Q: The target is a glyoxalase-like domain-containing protein from the Terrabacteria group, possibly a single domain of it: MVAFVKSVTFDCAEPLRLATFWAAALGSNVDEDSTDERAWVEPAGWGGPTLWFQPVPEAKTAKNRQHFDLRTMDTVEAEVERLVALGATVTGGDGDLVVMADPEGNEFCVES

The starting binder is a nanobody: EVQLVESGGGLVQAGGSLRLSCVASGITLSGRFLAWYRQPPGNERDWVATILRDETYYADSVKGRFTVSRDNAKNTLYLQMNSLEPEDTATYYCWDWNSKIWGQGTLVTVSS

Predicted starting complex, target first:
Amino acid sequence: MVAFVKSVTFDCAEPLRLATFWAAALGSNVDEDSTDERAWVEPAGWGGPTLWFQPVPEAKTAKNRQHFDLRTMDTVEAEVERLVALGATVTGGDGDLVVMADPEGNEFCVES
Amino acid sequence: EVQLVESGGGLVQAGGSLRLSCVASGITLSGRFLAWYRQPPGNERDWVATILRDETYYADSVKGRFTVSRDNAKNTLYLQMNSLEPEDTATYYCWDWNSKIWGQGTLVTVSS
């Protein structure tokens, strides 16, 4: 039998804070059993994998070599504005997409 | 109908300063998601800076040297470029995410 992707794990400094960002970003909730020692967000109705958040002592020192591509049904402008209000920052982009970072600097793209 | 026109480019020595302007017609720039990009000779366009409402964001290569701002009364986006380096040599473009319109560009040449 072949394996499947059960979850995506974020190594982070503040699991509850980062889980809170991603839950709000993706229209889901932080699981009520989450703690500062581990947190997770179950996928909303789109069927994606669980997001796990675990604390690590080391800081991020370079760009990630994997990232999410988020698609919005709204305009890219509206979605970026919403994500900034949740704690993301703009870090790049082109005419087709915007590159953003979550509150701990993990890069992701927003496109329509 | 909607146009963005960049100006203020030119030849400057390393360490110098320039202020670029992007004047809009057919749209009001207030509150819009606007960006500056640059295209070095023989290369692809690179993101430089973004303004979203009152928030500003910069590429790492220009942080602390470049400042983006908006003058609503003149319907103009600015890029103040200080401590210019030869690597800043490029054609600079403004971009409006709402209308998906590029300007024609203004050339900045920084000599060593």

Where do they meet?

A: The site spans a target helix (V76, E77, V80, E81, V84), strands (T89 through D94, L97, V98) and loops (A88, G95, D96, S112), mixing hydrophobic patches with acidic side chains. Numbering is sequential along each chain, with no antibody scheme. All structures and binding outcomes here are computed predictions, and none has been measured.

Q: The first candidate is R32K+L52R. In the binder, CDR1's R32 grazes target E77, and CDR2's L52 rests against target E81. What happens?

A: It is predicted to bind far more weakly than the start, with no reliable pose. Arginine may fit poorly in leucine's place despite the nearby acid, but the substitutions cannot be judged separately.

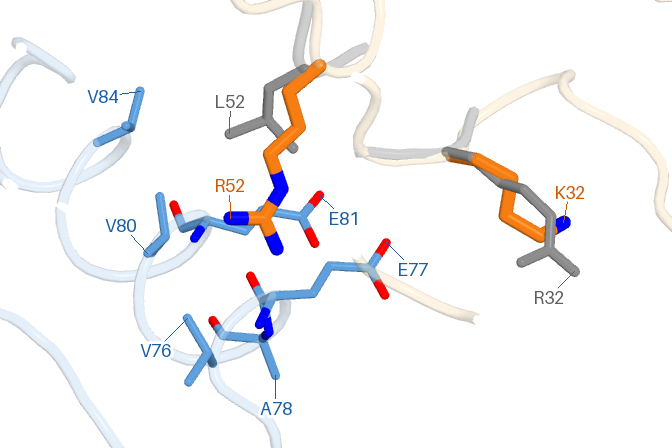
R32K+L52R overlaid on the earlier pose near target E77 and E81, with old side chains gray, new ones orange and target residues blue. Only one of the repeated predictions is pictured each time, with dashes for its possible hydrogen bonds; some don't hold up in repeat predictions, and the text doesn't count them.

Q: What about F33N, in CDR1, where the ring lies against target E77, V80 and V98?

A: Predicted binding is much weaker, and no placement is trustworthy. A polar amide probably makes a poor cover for the valines.

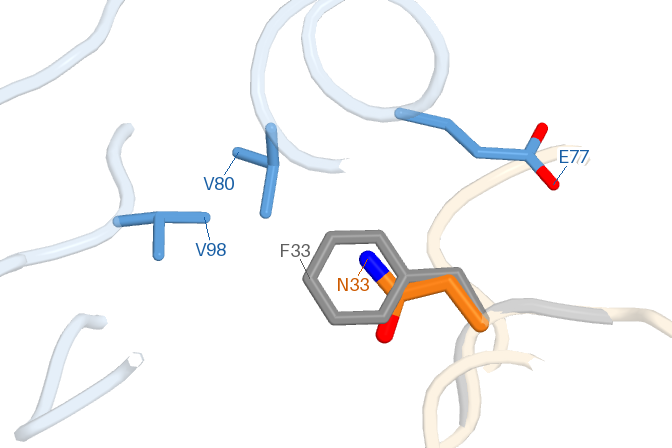
F33N overlaid on the earlier pose, with target E77, V80 and V98.

Q: And L52F alone, at the contact with target E81?

A: This is predicted to bind far more weakly, without a dependable pose. Phenylalanine is hydrophobic too, so its bulk or shape may be the difficulty beside the helix.

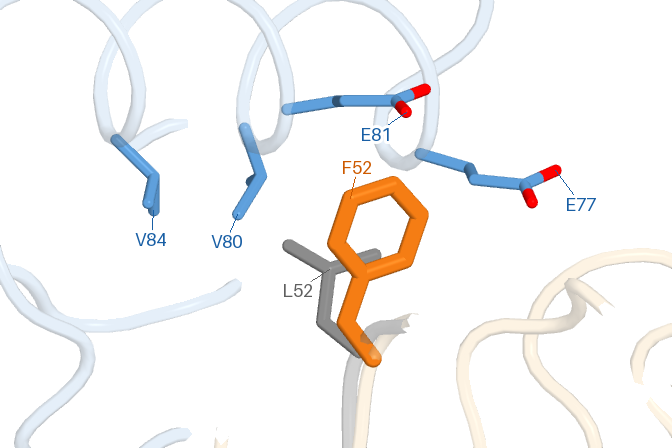
L52F overlaid on the earlier pose, near target V80, E81 and V84.

Q: CDR2's Y57 lies on target T89 and V90. How does Y57I fare?

A: Much weaker binding is predicted, and the pose is uncertain. A branched side chain may not reproduce the ring's flat fit against the strand.

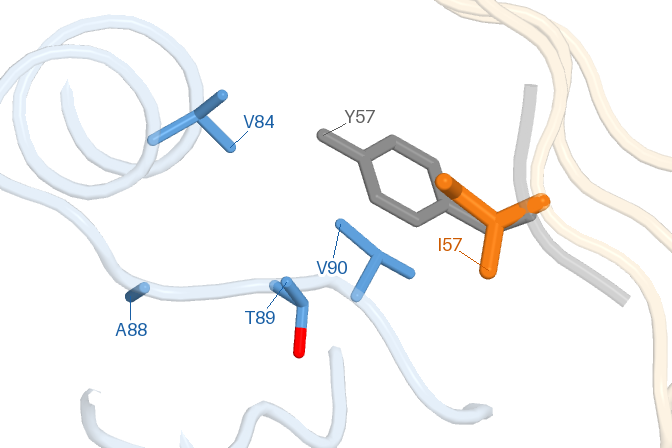
Y57I beside target T89 and V90.

Q: CDR3's W95 touches target G95. What does W95N do?

A: Predicted binding stays about the same, so the start remains the running best. N95 makes no lasting contact. Binder L52 gains target V80, while binder Y37 loses its backbone hydrogen bond to target D94 and binder W97 loses contact with that residue. The tryptophan at 95 seems dispensable in this setting.

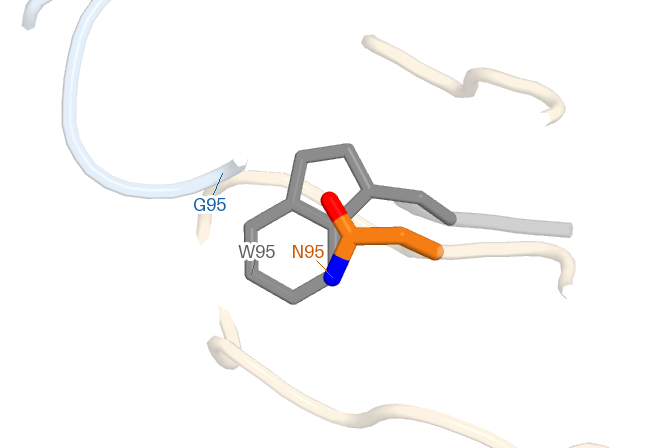
W95N beside target G95.

Q: Take W97D+N98R, in CDR3. W97 spreads over target V76 and D94 through V98, while N98 only brushes target E77.

A: The pair is predicted to bind more tightly and becomes the running best. R98 forms a salt bridge with E77, while D97 puts a like charge near that same acid. The bridge plausibly outweighs the repulsion and lost packing, though this candidate isolates neither substitution.

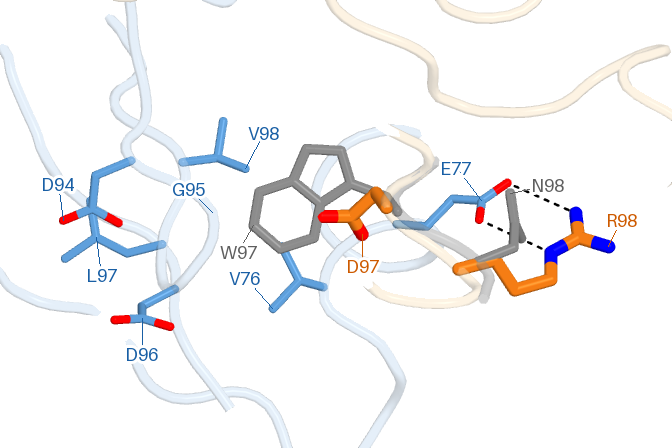
W97D+N98R with target V76, E77 and D94 through V98.

Q: With binder D97 close to target E77, what does D97Y bring?

A: Tighter binding is predicted, and Y97 is carried forward. Its ring settles on target V98. Binder W95 gains a hydrogen bond to the target G95 backbone and, along with binder K100, contacts target D96. Removing the repulsion and restoring packing probably both help.

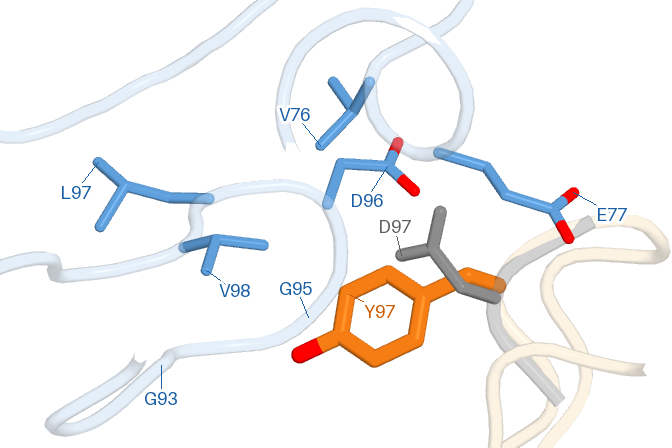
D97Y with target E77, G95, D96 and V98.

Q: Suppose Y97K replaces that ring on target V98.

A: The candidate is predicted to bind far more weakly, with no credible pose. Nearby acids do not guarantee a place for a positive charge, and lysine may be unsuited to the hydrophobic V98 surface.

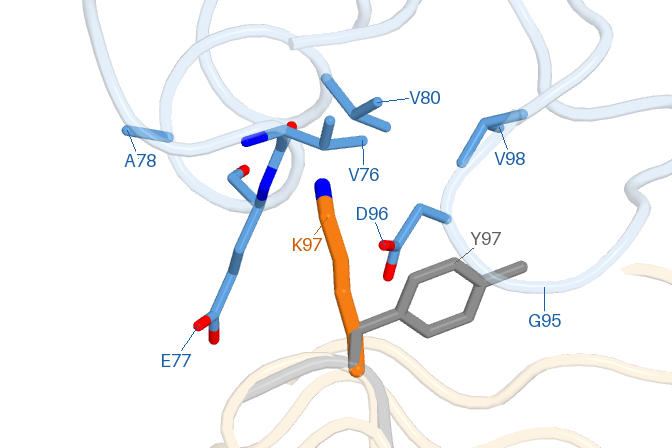
Y97K overlaid on the earlier pose, near target E77, D96 and V98.

Q: How about T50W+R98K? CDR2's T50 touches target V90, and R98 both packs and pairs with target E77.

A: Predicted binding weakens sharply, and the pose becomes unreliable. Tryptophan may crowd the strand, or lysine may hold E77 less well; their shares are unknown.

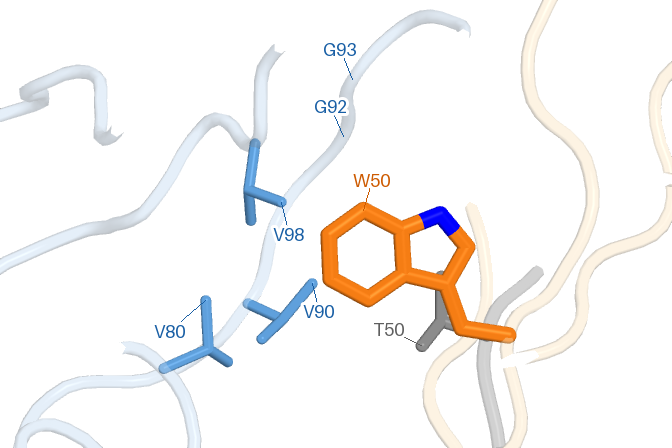
The T50W substitution near target V90, G92 and G93.

Q: CDR2's R53 forms a salt bridge with target E81. What follows from R53K?

A: Predicted binding is essentially unchanged, and R53 stays. K53 keeps the bridge and lies against E81. Binder F33 adds a backbone hydrogen bond with target E77, and binder L52 reaches target V80. Either positive side chain appears to serve.

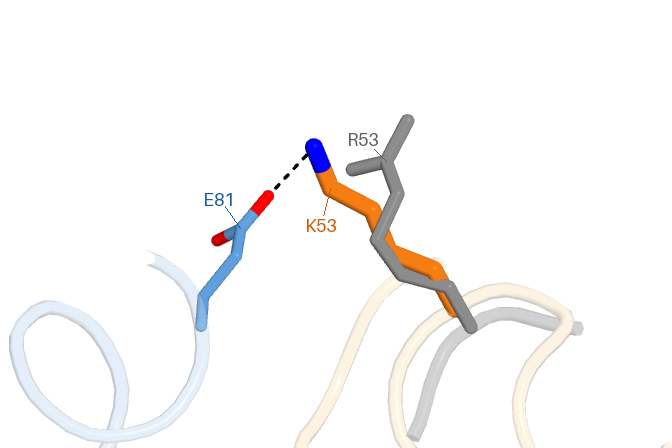
R53K beside target E81.

Q: And Y97F, removing the hydroxyl from the ring on target V98?

A: It is predicted to bind about as tightly, so Y97 remains. F97 still covers V98, although binder T50 loses target V90. The ring seems to matter more than its hydroxyl.

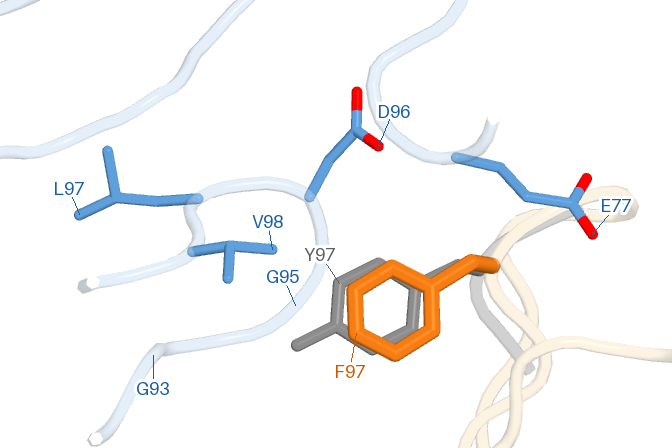
Y97F with target G95, D96 and V98.

Q: What does L52Y do where leucine meets target E81?

A: Far weaker binding is predicted, with no convincing pose. Together with phenylalanine, this suggests that rings fit poorly here, even with a hydroxyl to offer the acid.

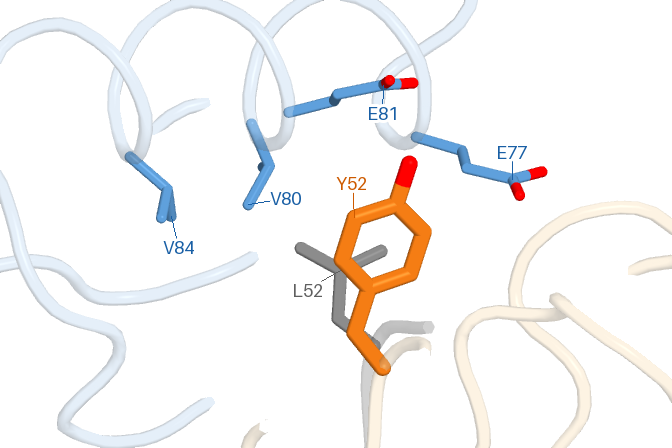
L52Y near target V80, E81 and V84.

Q: What about Y57L, at the contact with target T89 and V90?

A: This is predicted to bind much more weakly, and its placement is doubtful. As with isoleucine, hydrophobicity alone apparently cannot replace tyrosine.

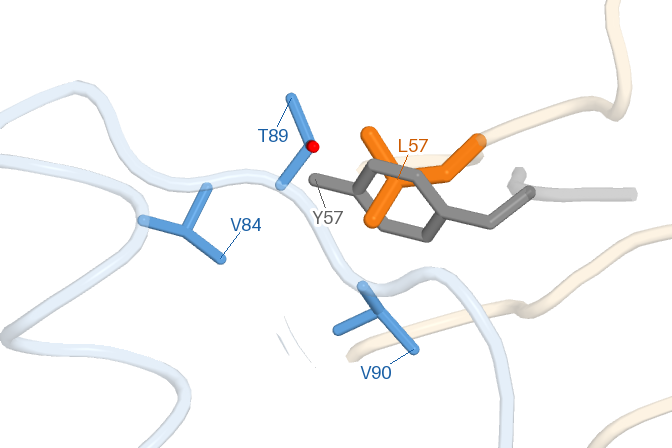
Y57L beside target T89 and V90.

Q: Consider F33L, replacing the ring against target E77, V80 and V98.

A: It is predicted to bind more tightly and becomes the running best. L33 keeps E77 and V80, gives up V98 and has a backbone hydrogen bond with E77. A smaller hydrophobic side chain may let CDR1 sit better against the helix.

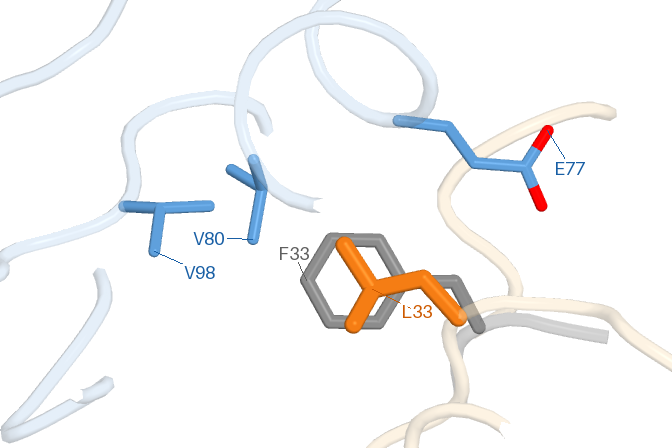
F33L with target E77, V80 and V98.

Q: How does Y57A fare in place of the ring on target T89 and V90?

A: Predicted binding is weaker. A57 retains V90 but loses T89. Elsewhere, binder D96 comes near the like-charged target E77, and binder Y97 touches target D96. Alanine may spare the poor fit of branched replacements while covering too little strand, though those were tried on earlier designs.

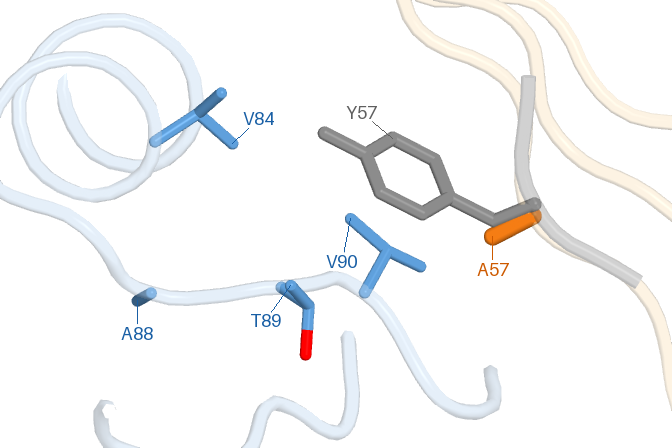
Y57A beside target T89 and V90.

Q: What if R98N restores the original residue where arginine pairs with target E77?

A: The candidate is predicted to bind more weakly. N98 hydrogen-bonds to E77 in place of the salt bridge, and binder K100 loses a salt bridge it has by now formed with target D96. This single substitution supports a contribution from arginine itself, probably through its charge and reach.

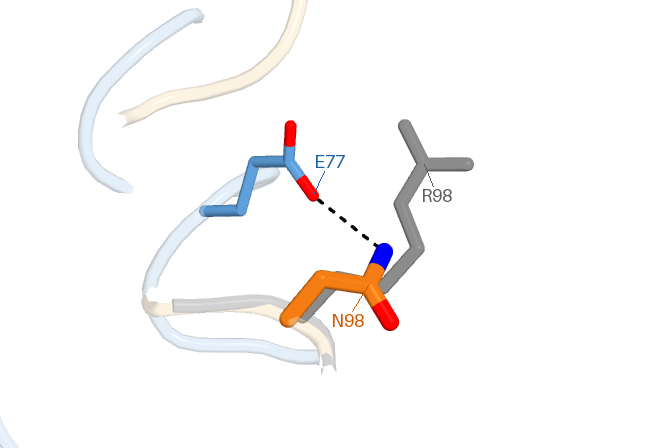
R98N beside target E77.

Q: And T50I, where threonine touches target V90?

A: Much weaker binding is predicted. I50 still touches V90 and binder L52 gains target V80, but the bridge from binder K100 to target D96 disappears. The contacts hardly explain so large a drop; threonine's size or hydroxyl may matter.

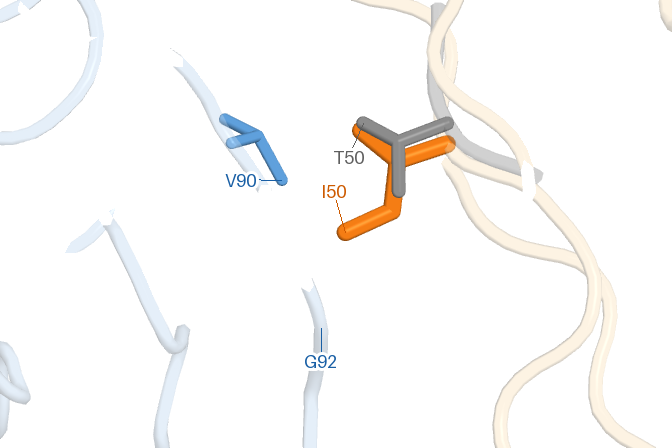
T50I beside target V90 and G92.

Q: Take L33F+R98K. L33 lies on target E77 and V80 with a backbone hydrogen bond to E77, and R98 bridges to the same acid.

A: Together they are predicted to bind far more weakly. F33 regains target V98 but lacks the hydrogen bond, and K98 scarcely reaches E77. Binder R53 adds packing on target E81, while binder Y37 loses packing on target D94. A loosened hold on E77 is a likely cause, but lysine's own share remains unknown.

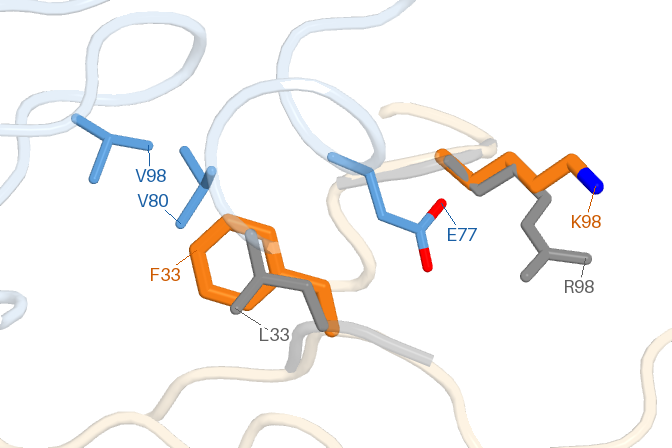
L33F+R98K with target E77, V80 and V98.

Q: What does L33G do, removing the side chain from target E77 and V80?

A: It is predicted to bind more weakly. The backbone hydrogen bond survives, but the packing goes. New contacts, a salt bridge from binder R45 to target D94 and binder Y97 against target E77, apparently cannot make up for leucine's cover of the helix.

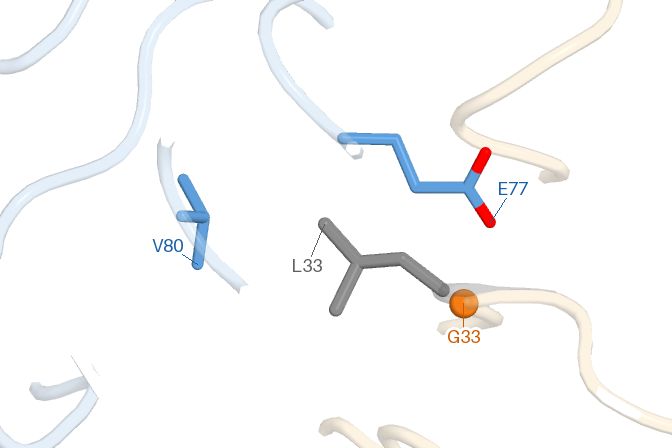
L33G beside target E77 and V80.

Q: Which design comes out best overall?

A: The one carrying F33L+W97Y+N98R, which has a confidently modelled interface and is predicted to bind far more tightly than the start: EVQLVESGGGLVQAGGSLRLSCVASGITLSGRLLAWYRQPPGNERDWVATILRDETYYADSVKGRFTVSRDNAKNTLYLQMNSLEPEDTATYYCWDYRSKIWGQGTLVTVSS

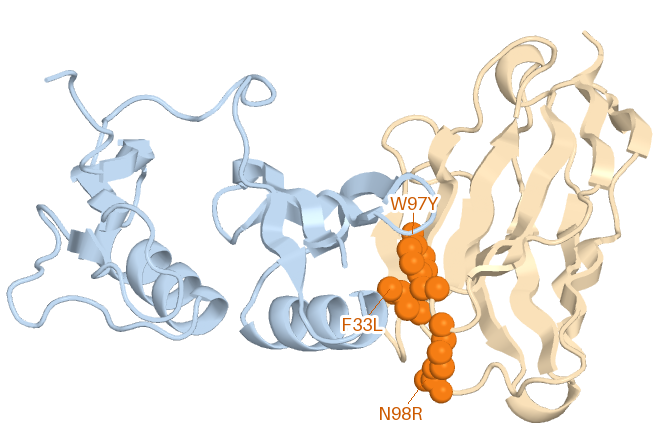
The final complex, with the target pale blue, the binder pale orange and side chains that differ from the start as orange spheres.

Q: What does this target want from a binder?

A: The predictions favor positive partners for the helix's acids: arginine at binder position 98 for target E77, and arginine or lysine at 53 for target E81. Beside these, they favor fitted packing: leucine at 33 on target E77 and V80, leucine at 52 on target E81 and V84, threonine at 50 on target V90, tyrosine at 57 on target T89 and V90, and tyrosine or phenylalanine at 97 on target V98.

The binder's framework residues Y37, W47 and W102 meet the target's T91 to G95 stretch, and binder K100 pairs with target D96, though none is varied. Binder W95 also contacts that loop, but its replacement makes little difference in the starting design.

The predictions disfavor asparagine or glycine at 33, isoleucine at 50, rings at 52, aliphatic replacements at 57 and either charge in place of the ring at 97. Positive charge appears useful where it can reach an acid without displacing hydrophobic packing.